The binder covered a surface of the copper chaperone PCu(A)C from Streptomyces goshikiensis where methionine-rich strands meet loops bearing exposed aromatic side chains. All structures here were modelled, and every verdict came from a computed interface score rather than a measured affinity.

Target sequence: MTQRPQSPAPAAGDVARWAPPPALAGWTVSGAAGSPPRIAAGNGRVFLPYGNSRDTAAFFEVTNIGGGEDRLTKVTSPSDSVGRTMLSRHESSGRGADTMRMTESVRVPAGATLAMSPFDVSVMTRMNSRWRAGEVVPFVLHFRHSAPVEVLAVVVRPGS

Starting binder sequence: MSEKEMDKLVKLVLKLINSPDVSPEEIFEKLKKFGIDDEFINFLVMFIIQAWSDPKMKDKYKNNLESLRKKIESMREFVEAMNQ

A model of the two together, with the target as the first chain:
């Protein structure tokens, strides 16, 4: 499925390769803002915590196959079983010590995969009602420059 | 938690990092004996399990009690902040 053909008559300004602004005068303005990000996400897991804890963590793989950087800014869920969420990540201090911190957003550079794990990036999550191992819980990952992405997370015990 | 209790906790966590045959359930039960909140215990369980599968993480802490102590204290502070 081609865009408009690059014929000499109707779009001499090379419109087919460059989706330009409306005012073309024989040249194309494209790529000026760089390529957009393109987000794919999957492989979701959320831990079923031991004991009486209702705070837990969810993890997803997020790949940016586009040419522009994006940022994961928020995680929500359409399920009432999911309470508040927040993003956390490790930060190395200038002295080599790692600390966990809440963060407002996490970078997803062009061509990169963010593979969340407990001591890298996590989606801290409150469990409003008790889950069961093997249950599937929907989450929605929100991005600064891309549409939100719904990802299913499987409830698992840590170490399973 | 007293400084002596924290020292014992740190030493137990180090032992568990080097004991991948221990089940997560047993890790939880051993840590429960320190009288700490379940939320903090679950972070410690996750930390120990991650160290079993991440050689860089294991190498960072396996022989460095001071670094491990700072990490555990950071986790406790994070959990406390999360509960505000």
């Amino acid at each position: 499925m081609t865009q408009r053909p690059q014929s000499p008559a109707p779009a001499a300004g090379d419109v087919a390769r460059w989706a330009p602004p409306p005012a073309l005068a024989g040249w194309t303005v494209s790529g000026a803002a760089g390529s957009p990000p393109r987000i794919a996400a999957g492989n979701g897991r959320v831990f079923l915590p031991y004991g009486n804890s209702r705070d837990t963590a969810a993890f997803f793989e997020v790949t940016n196959i586009g040419g522009g950087e994006d940022r994961l800014t928020k995680v929500t869920s359409p399920s009432d079983s999911v309470g508040r969420t927040m993003l956390s990540r490790h930060e190395s201090s200038g002295r080599g010590a790692d600390t966990m911190r809440m963060t407002e957003s996490v970078r997803v550079p062009a061509g990169a995969t963010l593979a969340m794990s407990p001591f890298d990036v996590s989606v801290m999550t409150r469990m409003n009602s008790r889950w069961r191992a093997g249950e599937v819980v929907p989450f929605v990952l929100h991005f600064r420059h891309s549409a939100p992405v719904e990802v299913l997370a499987v409830v698992v015990r840590p170490g399973s | 938690m007293s400084e002596k209790e924290m020292d014992k906790l740190v030493k137990l966590v180090l032992k568990l990092i080097n004991s991948p045959d221990v089940s997560p359930e047993e890790i939880f039960e051993k840590l429960k004996k320190f009288g700490i909140d379940d939320e903090f215990i679950n972070f410690l369980v996750m930390f120990i399990i991650q160290a079993w599968s991440d050689p860089k993480m294991k190498d960072k802490y396996k022989n460095n009690l001071e670094s491990l102590r700072k990490k555990i204290e950071s986790m406790r502070e994070f959990v406390e902040a999360m509960n505000q």

The strands presented target M86, M100, M102 and M124, and the loops presented Y50, F119 and P158. The helical binder faced them mainly with helices 3 and 5. Each variant was built on and compared with the template, the best design up to that point.

## Variant 1: F43S, K71S, F78E

Binder F43, in helix 3, had packed against target M100 and M124. In helix 5, K71 had hydrogen-bonded to target H90, and F78 had covered S88, M100, R101, M102 and M124. The variant was a far poorer predicted binder and had no reliable pose. Replacing both rings with polar groups probably left the methionines without a nonpolar partner, although the edits were not separated.

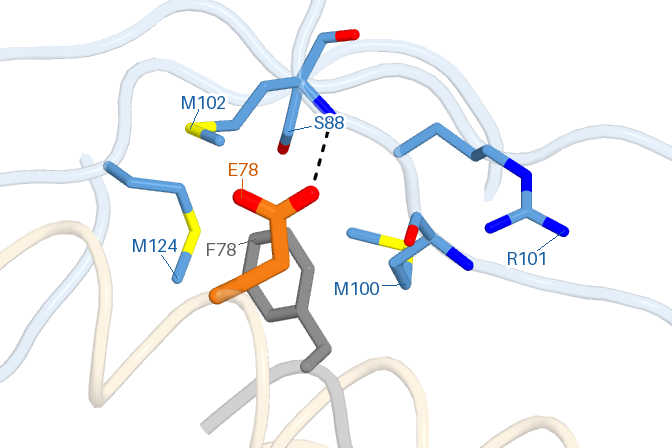
F78E is shown with target S88, M100, R101, M102 and M124, with the old side chain gray, the new one orange and target residues blue. Here and below, any dashes link polar atoms that lie close in one sampled model; only those that persist from model to model count as bonds in the text.

## Variant 2: S67A, F78A

Both edits lay in helix 5, where S67 had made no lasting contact and F78 had rested on the target's methionine patch. The pair was predicted to strengthen binding and entered the template.

A67 grazed target G96 and A97, while A78 retained M100 and M124. Binder F43 gained target D55, T56 and A57, though binder M75 lost F119 and M82 lost D55. A smaller, still nonpolar residue at 78 may have let the helices settle differently, but S67A could also have contributed.

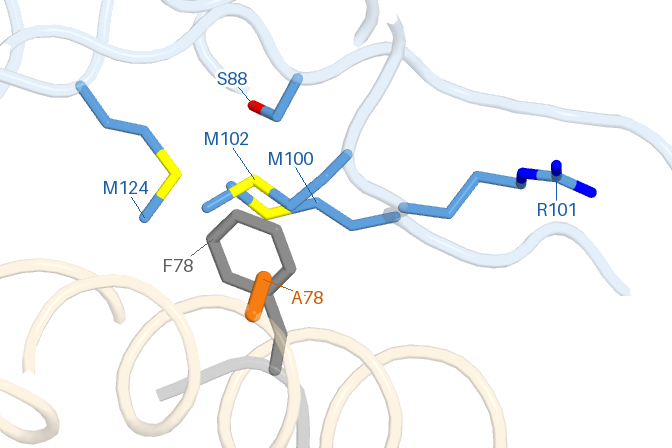
F78A is shown with target S88, M100, R101, M102 and M124.

## Variant 3: Q50L, A67V

Binder Q50, in helix 3, had lain against target S117, P118 and F119, and A67 had only brushed G96 and A97. This variant was markedly inferior by the score.

L50 kept P118 and F119 but lost S117, and V67 packed on A97. Binder M46 and A51 lost target F59 and F119, respectively. Either branched side chain might have disturbed the seating of helix 3.

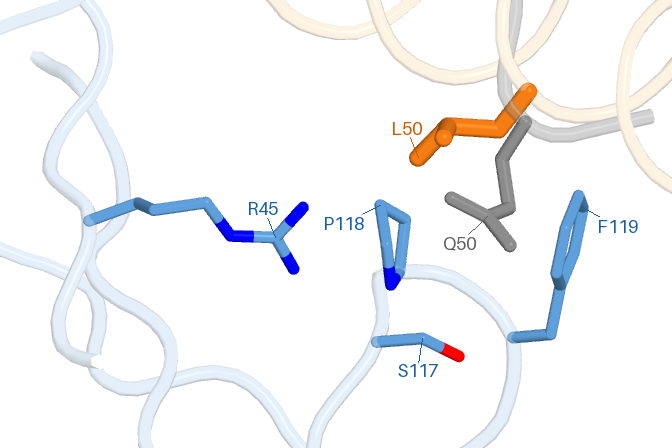
Q50L is shown with target R45, S117, P118 and F119.

## Variant 4: P24L, M57L, Q84Y

Binder P24 in helix 2 had touched target Y50, M57 in helix 4 had touched F119, and the terminal Q84 had formed a backbone hydrogen bond with target R84. Together, the edits were predicted to weaken binding greatly.

L24 met target P158 instead of Y50, L57 stayed on F119, and Y84 only skimmed R84. Binder V45 lost P158, suggesting that the longer residue at 24 displaced it, although the other edits remained possible causes.

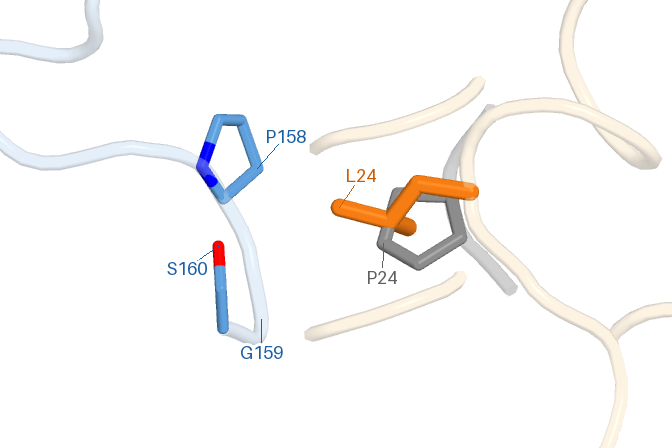
P24L is shown with target P158, G159 and S160, with the old binder overlaid on the new pose.

## Variant 5: E39K, Q50I

In helix 3, E39 had contacted target S53 and the like-charged D55, while Q50 had contacted S117, P118 and F119. A much poorer predicted binder resulted.

K39 formed a salt bridge with D55, and I50, like leucine before it, lost S117. Binder M82 regained target D55, but D38 lost S53, F43 lost M100 and M46 lost F59. The recurring losses suggested that branched aliphatic residues fit position 50 poorly, and the new charge pair did not rescue the variant.

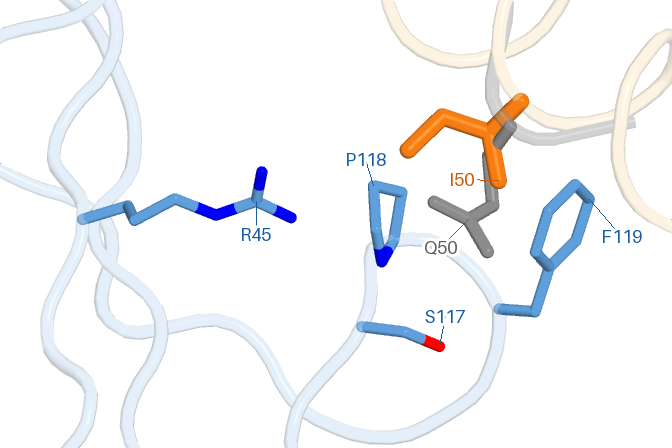
Q50I is shown with target R45, S117, P118 and F119.

## Variant 6: P24L, D54S

Binder P24 had rested on target Y50, and the loop residue D54 had lightly touched F119. By the score, the variant was far inferior.

S54 kept that light contact, whereas L24 left Y50 and merely grazed P158. Binder F28 also lost target G51. Both variants carrying P24L had fared badly, suggesting that compact, rigid proline helped hold helix 2 against the Y50 loop.

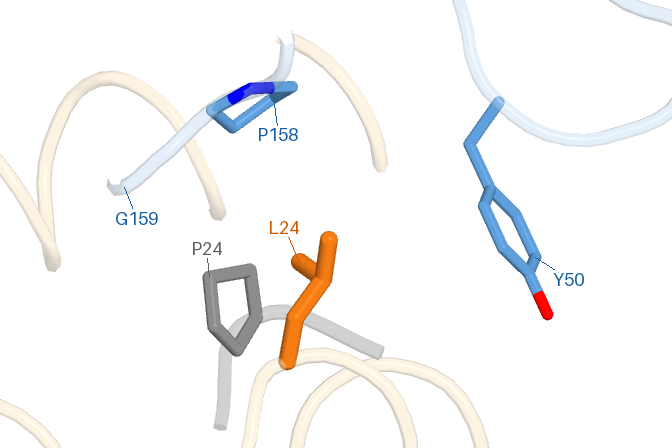
P24L is shown with target Y50, P158 and G159.

## Variant 7: E25F, N42I

Binder E25, in helix 2, had packed on target Y50. N42, in helix 3, had packed on P49 and Y50 and hydrogen-bonded to the Y50 backbone. The edits were predicted to weaken binding severely, and no dependable pose emerged. Isoleucine cannot form a side-chain hydrogen bond, which may explain the loss, though the bulky F25 could also have interfered.

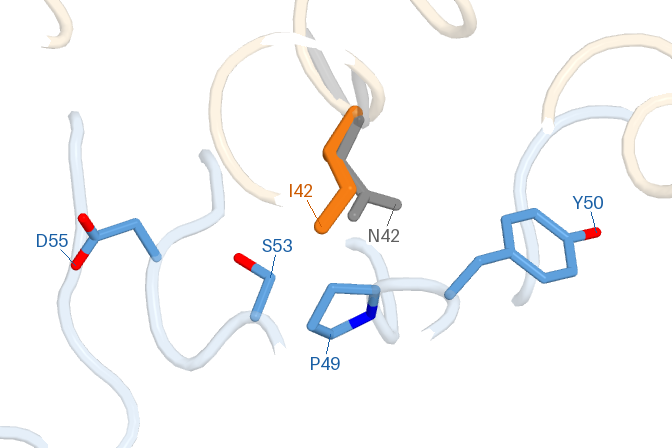
N42I is shown with target P49, Y50, S53 and D55, with the variant overlaid on the earlier design's pose.

## Variant 8: N42D, M57L

The edits replaced the asparagine bonded to the target Y50 backbone and the methionine lying on target F119. This was a far poorer predicted binder, with an uncertain placement.

Aspartate resembles asparagine in shape but is charged and, like isoleucine, lacks a side-chain hydrogen-bond donor. Both results at 42 thus pointed to a need for the amide. However, M57L had also appeared in variant 4 and might have shared the blame.

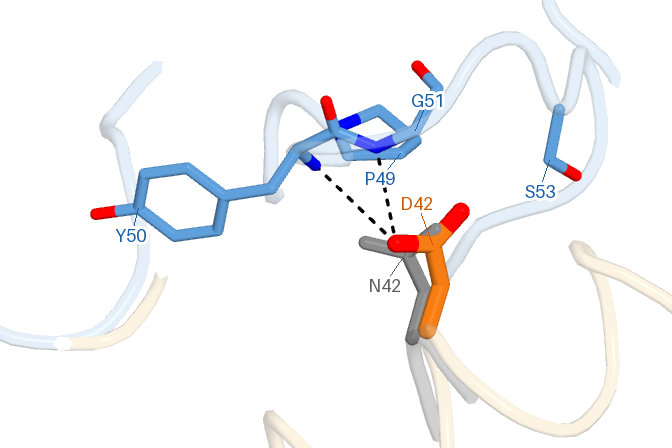
N42D is shown with target P49, Y50, G51 and S53.

## Variant 9: D38E, V45I

In helix 3, D38 had hydrogen-bonded to the target N52 backbone and touched S53, while V45 had packed on P158. Predicted binding was essentially unchanged, and the template stood.

E38 bonded to the backbones of both N52 and S53, I45 reached Y50 as well as P158, and binder M82 regained target D55. Both edits preserved the original chemistry, and their extra reach apparently added little.

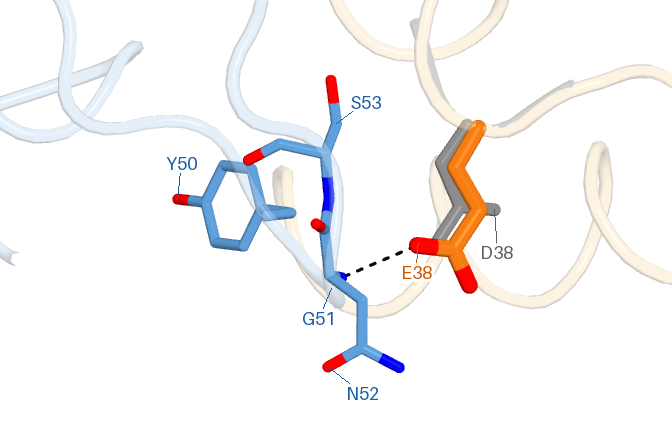
D38E is shown with target Y50, G51, N52 and S53.

## Variant 10: D37S, K60N, M82F

The binder loop residue D37 had made no stable contact, and K60 in helix 4 had formed a salt bridge with target D98. M82, in helix 5, had packed on target R84, M86, M124, T125 and R126, with a backbone hydrogen bond to R84. The variant was superior by the score and became the template.

Neither S37 nor N60 held a contact. F82 kept the methionine's partners and added target D55, T85, M102 and a backbone hydrogen bond to R126. Binder D54 settled on F119, and K71 bonded to the D98 backbone. A broad ring covering the methionine-rich strands was the likeliest source of the gain, although M82F was not tested alone.

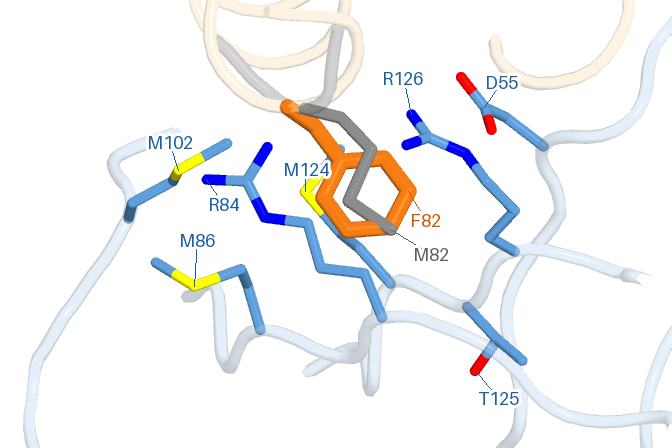
M82F is shown with target D55, R84, M86, M102, M124, T125 and R126.

## Variant 11: E39D, M57Q, E66P

Binder E39 had touched target S53 and D55, M57 had touched F119, and E66 in helix 5 had lacked a regular partner. The score did not distinguish this variant from the template, which was retained.

D39 hydrogen-bonded to target S53 and the backbones of R54 and D55, but stayed near the D55 charge, possibly offsetting the benefit. Q57 still packed on F119, P66 remained off the interface, and binder K71 lost its bond to the D98 backbone.

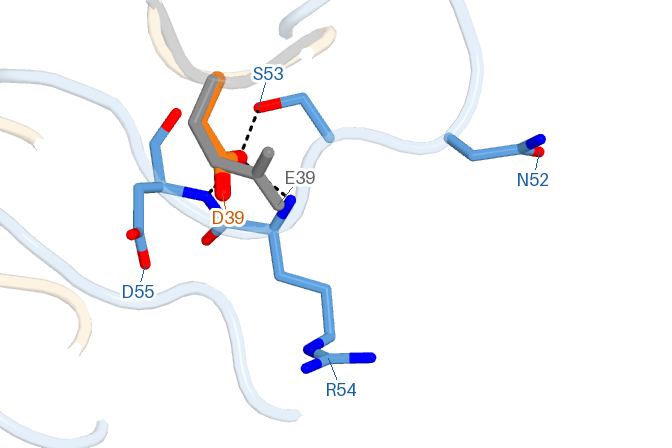
E39D is shown with target N52, S53, R54 and D55.

## Variant 12: V45I, E66P

Binder V45 had packed on target P158, and E66 had made no consistent contact. The variant was a comparable predicted binder and was not carried forward.

I45 stayed on P158, P66 gained no partner, and binder K71 again lost its bond to the D98 backbone. That bond appeared dispensable, and either branched residue seemed to suit the proline surface.

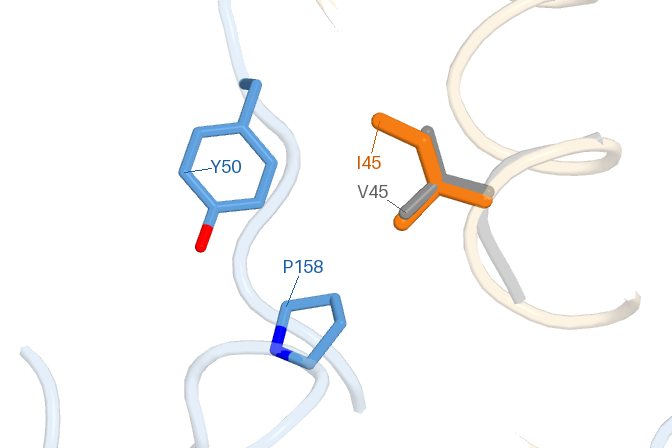
V45I is shown with target Y50 and P158.

## Variant 13: S53E, K70S

Binder S53, in helix 3, had stayed clear of the target, while K70 in helix 5 had brushed target A97 and T99. The edits left predicted binding about level, so the template remained.

E53 found no partner, but S70 packed on A97 and bonded to the D98 backbone. Binder N60 and Y61 gained hydrogen bonds to D98, and P24 reached P158. Meanwhile, K71 lost its bond to the D98 backbone and S74 lost M100, so gains and losses may have cancelled.

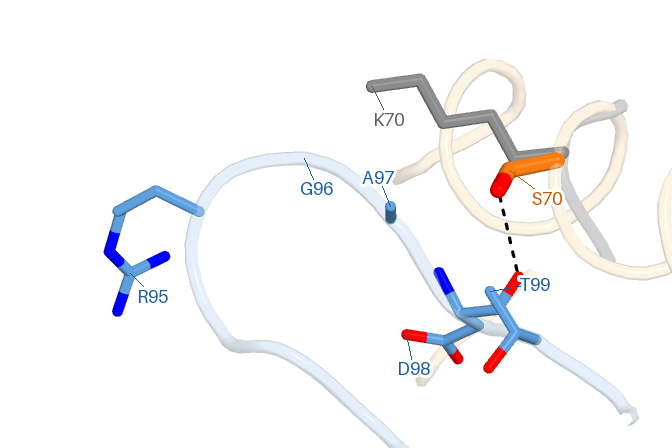
K70S is shown with target R95, G96, A97, D98 and T99.

## Variant 14: E39D, K62Q

Binder E39 had lain beside target S53 and D55, and K62 in helix 4 had made no sustained contact. The variant scored much like the template and did not replace it.

D39 repeated its hydrogen bonds from variant 11, and Q62 stayed off the interface. Binder N60 bonded to the target G96 backbone, and A67 packed on A97. The added polar bonds may have merely replaced bonds to water.

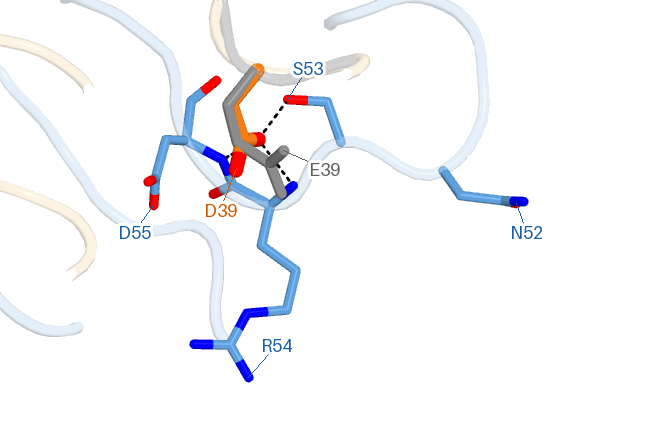
E39D is shown with target N52, S53, R54 and D55.

## Variant 15: D54N, M57Q, A81K

Binder D54 and M57 had both packed on target F119, while A81 in helix 5 had grazed R84 and M102. No appreciable change in binding was predicted, and the template was kept.

All the new residues preserved these contacts, and binder M46 gained target T56. This edge of the F119 site apparently accepted polar amides.

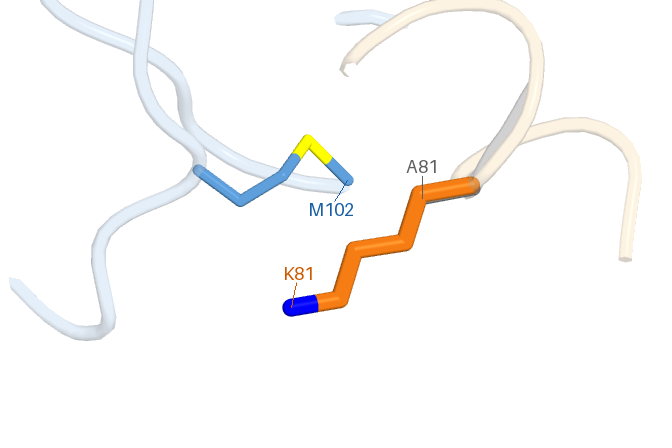
A81K is shown with target M102.

## The resulting design

The best design was variant 10, carrying D37S, K60N, S67A, F78A and M82F. It was a better predicted binder than the start, with a confidently modelled interface.

Its sequence was: MSEKEMDKLVKLVLKLINSPDVSPEEIFEKLKKFGISDEFINFLVMFIIQAWSDPKMKDNYKNNLEALRKKIESMREAVEAFNQ

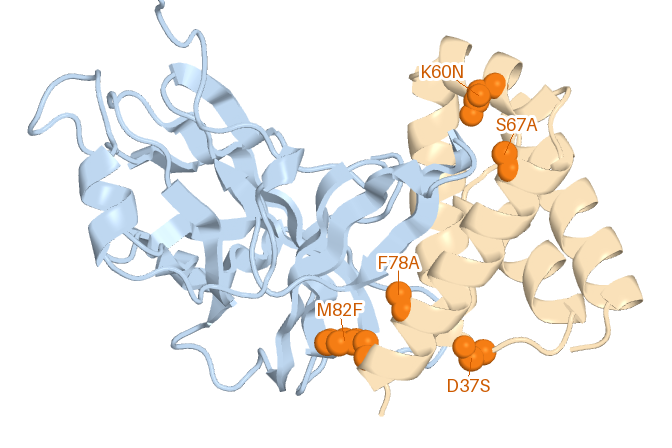
The whole final complex is shown with the target pale blue, the binder pale orange and side chains differing from the start as orange spheres.

## What the target favored

The predictions favored nonpolar cover for the target's methionines: phenylalanine at binder positions 43 and 82, with a small alanine at 78. At the target Y50 loop, they favored binder P24 and the amide of N42, flanked by E25 and F28. Around target P118 and F119, the best design kept binder M46, F47 and Q50, while valine or isoleucine at 45 served P158. Additional hydrogen bonds from positions 38, 39 and 70 brought no clear predicted gain, and the salt bridge from K60 was expendable.

Because edits were tested in combination, the warnings were inferences. The predictions argued against polar replacements at 43 and 78 together, leucine at 24 or 57, leucine or isoleucine at 50, and loss of the amide at 42.